The target is a winged helix-turn-helix DNA-binding protein from Enterocloster lavalensis: MFRRTAIGTNGISETKNETDDTKETIALSLIRENPAITQKEIKEKMGISLVTVKRLMANLQKSGRIQRKGSSRSGTWQVEEPKD

The starting binder is an antibody Fv: VH: EVQLLESGGGLVQPGGSLRLSCAASGFTISDANSMWVRQAPGKGLEWVSGIYRYTGLPVYADSVKGRFTISRDNSKNTLYLQMNSLRAEDTAVYYCAYEQPDGDDGHVFSIWGQGTMVTVSS VL: DIQMTQSPSTLSASVGDRVTITCRASQSIDDELAWYQQKPGKAPKLLIYKASTLQSGVPSRFSGSGSGTEFTLTISSLQPDDFATYYCQQSADWYTFGQGTKVEIK

Binder residues are labelled HC or LC for heavy or light chain, and unlabelled residues belong to the target. Numbering runs sequentially along each chain rather than by an antibody scheme. Every structure and binding outcome here comes from computation, with no experiment behind it.

The site centers on a short target loop, Gly47 to Ser49, and its flanking helices. The heavy chain meets Lys43 through Gly47, along with Ile26. The light chain covers Ser49 and the helical residues Val51, Thr52, Arg55 and Lys23. This starting design is the current lead until a mutant beats it.

## Mutant 1: LC S28Y and D93W

LC Ser28 hydrogen-bonds to Arg55 through its backbone, while LC Asp93 rests against Lys23 and Thr52 and forms a salt bridge with the lysine. With LC S28Y and D93W, the binder is expected to bind less tightly. No reliable bound structure emerges. The lost charge or the added aromatic bulk could be responsible.

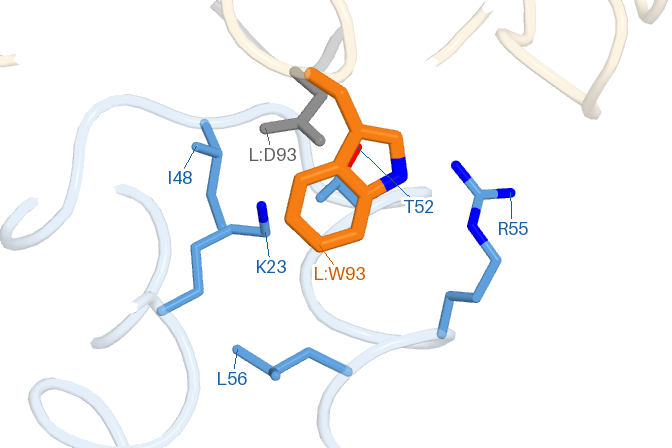
LC D93W overlaid on the earlier pose near Lys23, Thr52 and Arg55, with the old side chain gray, the new one orange and target residues blue. Each close-up shows one of several predicted models, with close polar atoms joined by dashes; the description keeps to bonds found in a majority of the models.

## Mutant 2: LC Q27K

LC Gln27, in CDR-L1, lies against Arg55 and hydrogen-bonds to it. LC Q27K is predicted to weaken binding to the target. The mutant's placement is uncertain, but lysine cannot accept a hydrogen bond from arginine, and their positive charges probably repel.

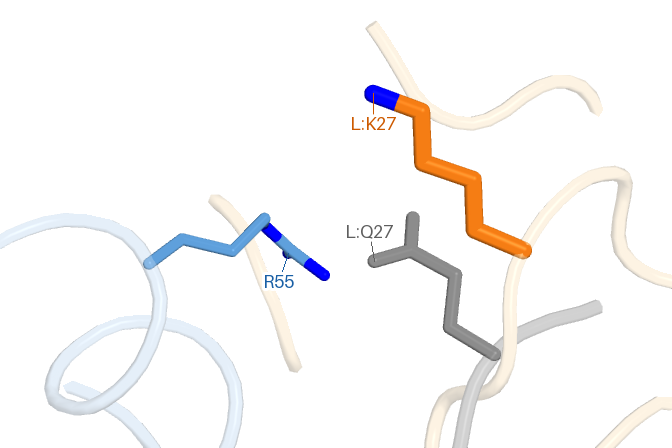
LC Q27K beside the target's Arg55.

## Mutant 3: LC D93Q

Here LC Asp93, the CDR-L3 partner of Lys23, changes alone. Carrying LC D93Q, the binder is predicted to fall behind the current lead. Its new contacts are unresolved. Glutamine is polar but longer and neutral, which suggests that polarity alone cannot replace the salt bridge.

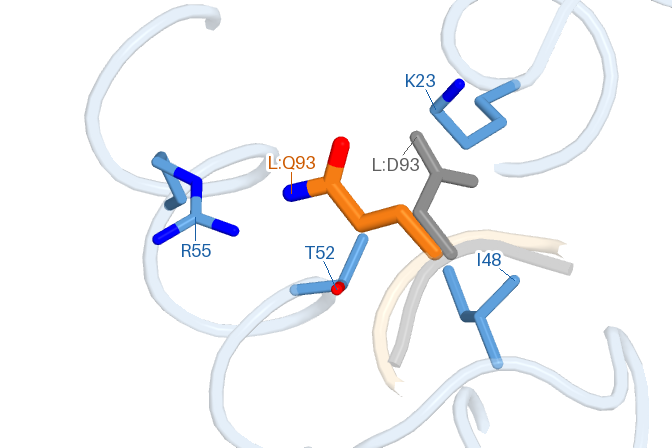
LC D93Q overlaid on the earlier pose, near Lys23, Ile48 and Thr52.

## Mutant 4: HC Y52S, LC E32A and D93S

HC Tyr52 lies along Glu44 to Gly47 and hydrogen-bonds to the Glu44 backbone. LC Glu32 touches Ser49, and LC Asp93 pairs with Lys23. If HC Y52S, LC E32A and LC D93S go ahead, the current lead is expected to remain the better binder. The mutant has no well-defined pose. All three side chains shrink, probably giving up packing as well as charge, but their effects cannot be separated.

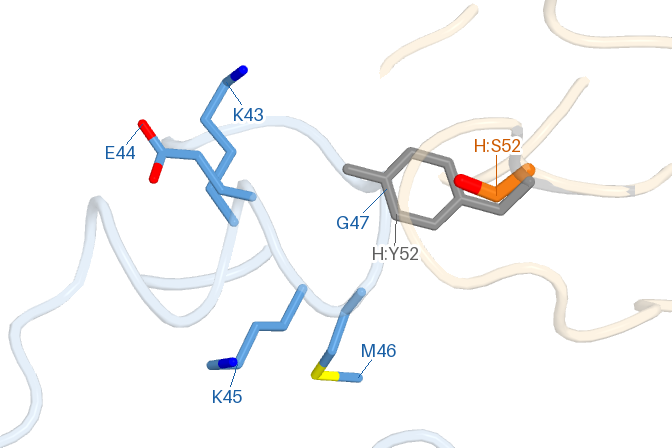
HC Y52S overlaid on the earlier pose, alongside Lys43 through Gly47.

## Mutant 5: HC Y52D, L57Y and D105S

In CDR-H2, HC Tyr52 covers Glu44 to Gly47 and HC Leu57 touches Ile26. In CDR-H3, HC Asp105 forms a salt bridge with Lys43. With HC Y52D, L57Y and D105S installed, the design is modelled as an inferior binder. Its geometry is unclear, though an acid near Glu44, a bulkier ring at Ile26 and the lost salt bridge are all plausible costs.

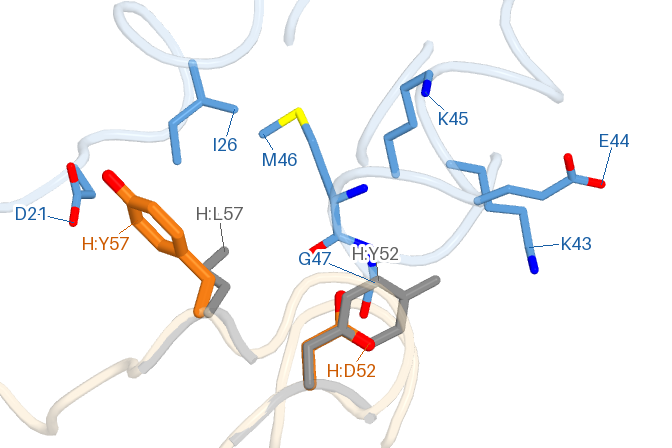
HC Y52D and L57Y overlaid on the earlier pose, with Ile26 and Lys43 through Gly47.

## Mutant 6: LC A92G and D93S

The backbone of LC Ala92 hydrogen-bonds to Ser49 and Thr52, next to the link between LC Asp93 and Lys23. With LC A92G and D93S, the binder is expected to hold the target less tightly. The prediction settles on no clear complex. Glycine may loosen CDR-L3 just as serine removes its charge.

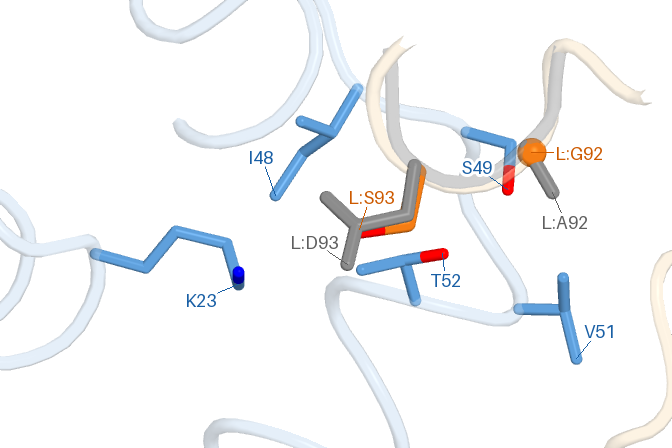
LC A92G and D93S overlaid on the earlier pose, near Lys23, Ser49 and Thr52.

## Mutant 7: LC S28A and D93K

LC Ser28 offers its backbone to Arg55, and LC Asp93 offers its charge to Lys23. Together, LC S28A and D93K weaken predicted binding. No dependable contacts can be read. Alanine could in principle keep a backbone bond, so the likelier suspect is the positive charge placed opposite Lys23.

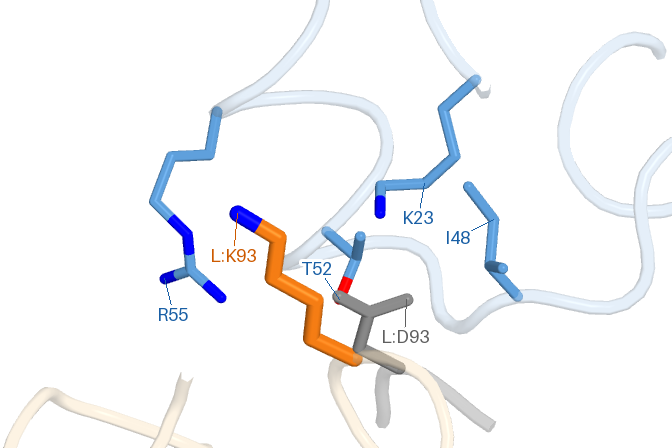
LC D93K overlaid on the earlier pose, near Lys23, Thr52 and Arg55.

## Mutant 8: LC D30Y

LC Asp30, in CDR-L1, sits against Val51. Carrying LC D30Y, the design is computed to bind less well than the current lead. A ring might seem a good neighbor for valine, but the mutant cannot be placed reliably, and the contacts do not explain the loss.

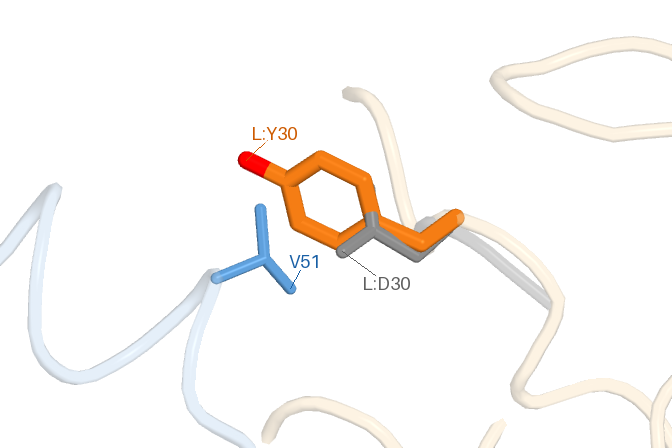
LC D30Y overlaid on the earlier pose, beside Val51.

## Mutant 9: HC T55I and P58A, LC A92S

HC Thr55 grazes Lys45, HC Pro58 makes no lasting contact, and LC Ala92 bonds to Ser49 and Thr52 through its backbone. If HC T55I, HC P58A and LC A92S go ahead, the current lead is predicted to be outperformed. All three are carried forward.

The pose shifts. LC Ser92 retains backbone bonds to Ser49 and Thr52 and adds side-chain hydrogen bonds to both, while LC Trp94 comes to rest on Lys23. HC Ile55 still only brushes Lys45, and HC Ala58 finds no steady partner. The new hydroxyl is an appealing explanation, although it is not tested alone.

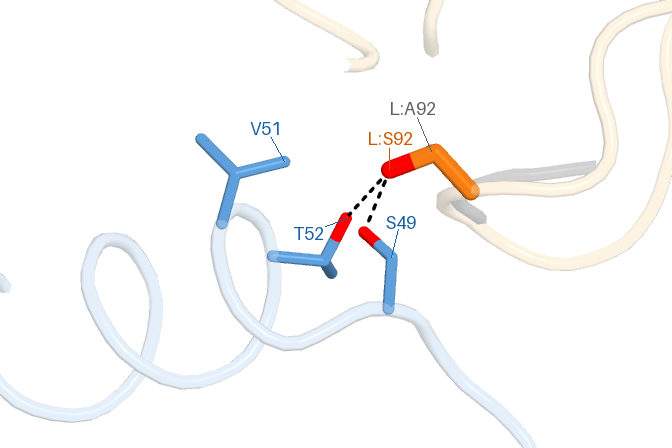
LC A92S near Ser49, Val51 and Thr52, with the old binder overlaid on the new pose.

## Mutant 10: HC Y54F and G56A

HC Tyr54 leans on Glu44 and Lys45, while HC Gly56 has no regular contact. With HC Y54F and G56A installed, the design is predicted to be a roughly equivalent binder, and neither is kept. In a shifted pose, HC Phe54 touches only Glu44 and HC Ala56 gains nothing. The tyrosine hydroxyl appears dispensable.

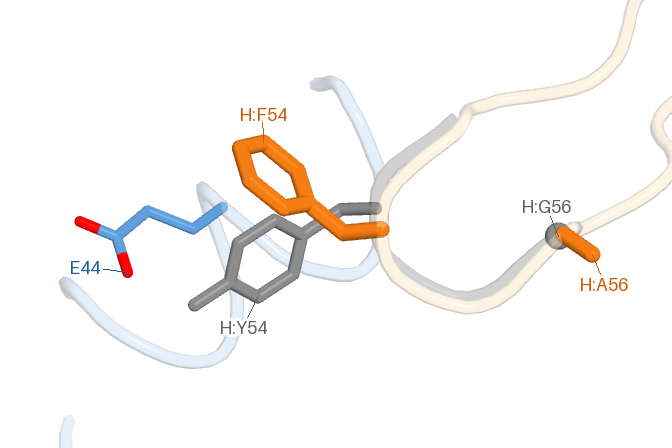
HC Y54F and G56A with Glu44, the old binder overlaid on the new pose.

## Mutant 11: LC D93N

LC Asp93 still touches Thr52 and pairs with Lys23. With LC D93N, the binder is expected to bind far less tightly. No convincing complex forms in the prediction. Asparagine has nearly the shape of aspartate without its charge, making this the clearest hint that the salt bridge matters.

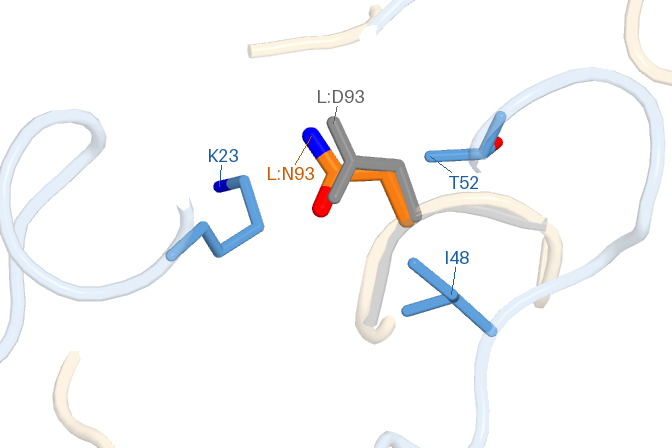
LC D93N overlaid on the earlier pose, near Lys23, Ile48 and Thr52.

## Mutant 12: LC S92L

LC Ser92 bonds to Ser49 and Thr52 through both backbone and hydroxyl. LC S92L sharply weakens modelled binding. The pose becomes uncertain. Leucine lacks the hydroxyl and is probably too large for a spot where the binder and target backbones meet.

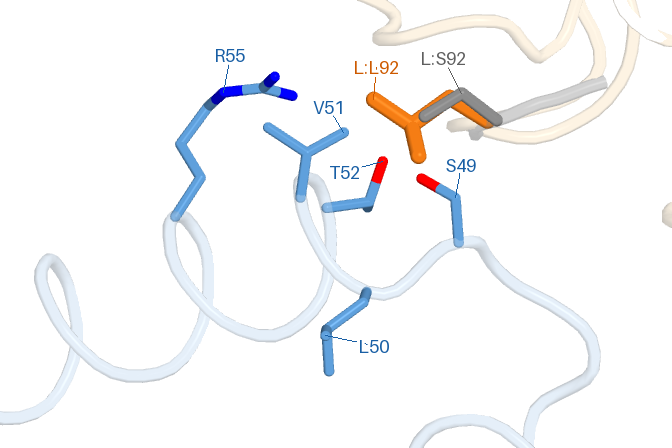
LC S92L overlaid on the earlier pose, with Ser49 through Thr52 and Arg55.

## Mutant 13: HC Y54P, LC S92A

HC Tyr54 contacts Glu44 and Lys45, and LC Ser92 holds Ser49 and Thr52. Carrying HC Y54P and LC S92A, the binder is predicted to be impaired relative to the current lead. The pose moves, HC Pro54 only skims its neighbors, and LC Ala92 is left with backbone bonds alone. This fits a useful role for the serine hydroxyl, though the proline may share the blame.

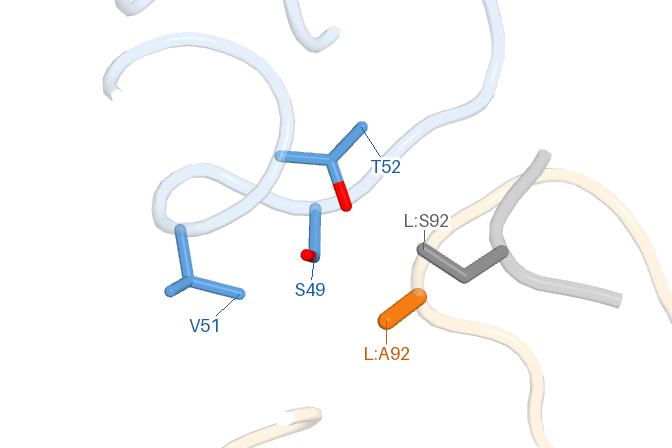
LC S92A beside Ser49, Val51 and Thr52.

## Mutant 14: HC Y54I and G56M

In CDR-H2, HC Tyr54 rests on Glu44 and Lys45, and HC Gly56 remains without a steady partner. If HC Y54I and G56M go ahead, the mutant is expected to outperform the current lead. Both are kept.

The binder shifts and engages another target loop. HC Met56 lies against Thr15 and forms a backbone-to-backbone hydrogen bond with Lys16, while HC Ile54 keeps contact with Lys45. In the framework, HC Arg72 pairs backbones with Ser13 and HC Asp73 touches Ile12. The broader interface probably explains the gain, but neither mutation can take sole credit.

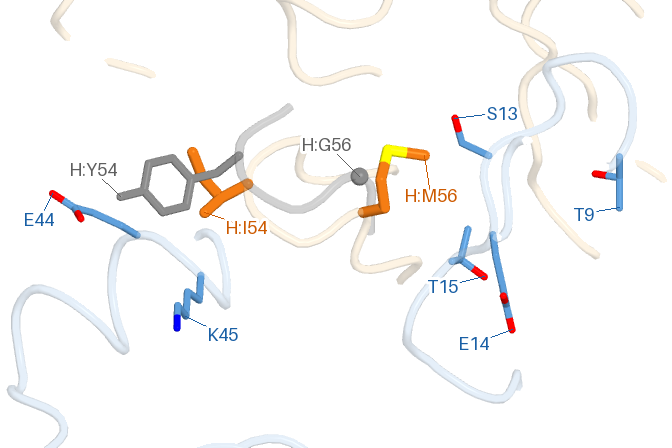
HC G56M and Y54I with Ser13, Glu14, Thr15, Glu44 and Lys45.

## Mutant 15: LC S91F

LC Ser91 makes only glancing contact with Gly47 and Ser49. With LC S91F installed, the design is predicted to be a far inferior binder. No trustworthy pose results, and such light contacts do not explain so large a loss. The ring may distort CDR-L3 and displace its neighbors.

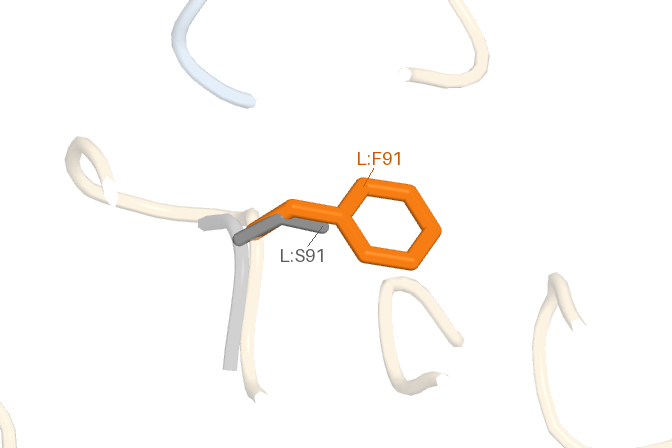
LC S91F, with no target residue close enough to draw.

## Mutant 16: LC S92K, D93E and W94H

LC Ser92 bonds to Ser49 and Thr52, and LC Asp93 pairs with Lys23. LC Trp94 lies against Lys23 and Ile26 and hydrogen-bonds to the Met46 backbone. With LC S92K, D93E and W94H, the binder is expected to bind much less tightly. The new arrangement is unresolved. Keeping an acid at LC 93 is apparently insufficient when that acid is longer, a lysine may crowd it and the neighboring ring shrinks.

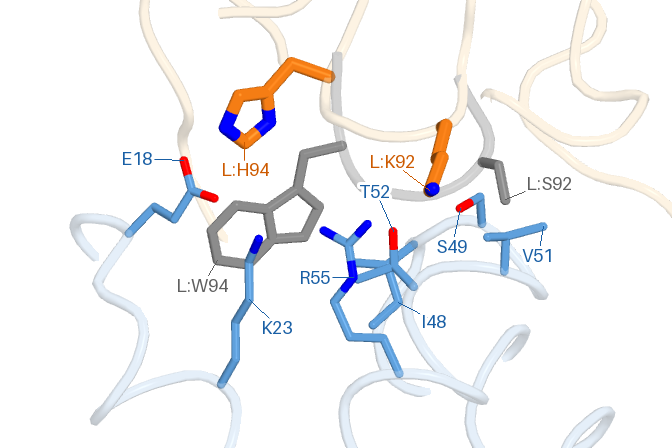
LC S92K and W94H with Lys23, Ile48, Ser49 and Thr52.

## Mutant 17: HC Y52I

In the current lead, HC Tyr52 covers Met46 and Gly47 and hydrogen-bonds to the Gly47 backbone. HC Y52I is predicted to strengthen binding, and it is carried forward.

HC Ile52 gives up the hydrogen bond but keeps the packing. Elsewhere, HC Ile54 gains contact with Glu44 and LC Trp94 with Ile48. A compact hydrophobic side chain may let the surrounding loops settle closer, while supplying nonpolar surface that the earlier serine and aspartate lack.

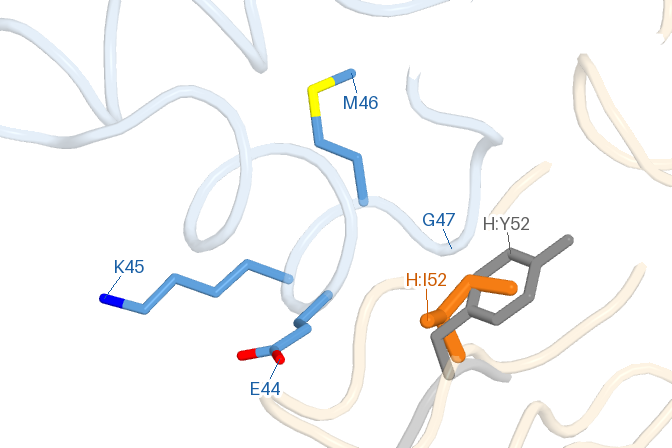
HC Y52I alongside Glu44, Lys45, Met46 and Gly47.

## Mutant 18: HC S110K

HC Ser110, in CDR-H3, has no persistent contact with the target. Carrying HC S110K, the binder is essentially unchanged in predicted binding, so the current lead stays. The lysine finds no partner either, which probably explains the tie. LC Ser92 gains a backbone bond to Ser49, while HC Ile54 loses contact with Lys45 and HC His107 with Gly47.

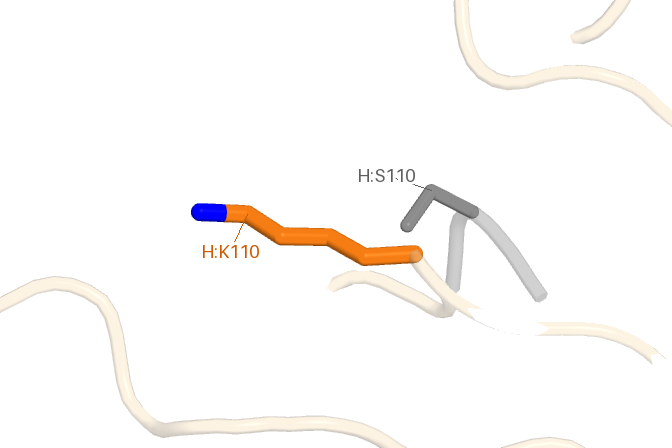
HC S110K, with no target residue near enough to show.

## The final design

The best design is mutant 17, which carries HC Y52I, Y54I, T55I, G56M and P58A, plus LC A92S. It is predicted to bind far better than the start, with a confidently modelled interface.

Its sequence is: VH: EVQLLESGGGLVQPGGSLRLSCAASGFTISDANSMWVRQAPGKGLEWVSGIIRIIMLAVYADSVKGRFTISRDNSKNTLYLQMNSLRAEDTAVYYCAYEQPDGDDGHVFSIWGQGTMVTVSS VL: DIQMTQSPSTLSASVGDRVTITCRASQSIDDELAWYQQKPGKAPKLLIYKASTLQSGVPSRFSGSGSGTEFTLTISSLQPDDFATYYCQQSSDWYTFGQGTKVEIK

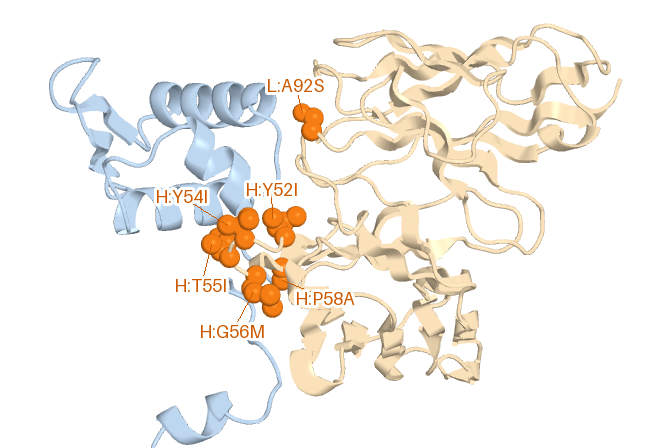
The whole final complex, with the target pale blue, the binder pale orange and side chains that differ from the start as orange spheres.

## What this target wants

The predictions favor a closely fitted CDR-L3. That means a small hydroxyl at LC 92 for Ser49 and Thr52, an aspartate at LC 93 for Lys23, and a small residue at LC 91. LC Trp94, never changed alone, spans Lys23, Ile26 and Ile48 and bonds to the Met46 backbone. In CDR-L1, they favor keeping the neutral LC Gln27 at Arg55 and LC Asp30 at Val51.

In CDR-H2, they favor aliphatic side chains, most clearly isoleucine at HC 52 against Met46 and Gly47. Isoleucines at HC 54 and 55, methionine at HC 56 and alanine at HC 58 have support only in combinations. Together with HC Leu57, they extend the contact from Glu44 and Lys45 to Ile26 and the Thr15 to Asn17 stretch, while framework residues reach Ser13, Thr19 and Asp20.

The predictions argue against neutralizing LC Asp93, placing positive charge opposite Arg55 or Lys23, and adding bulk at LC 30, 91 or 92. Small polar residues at HC 52 also look unpromising, though they appear only alongside other mutations.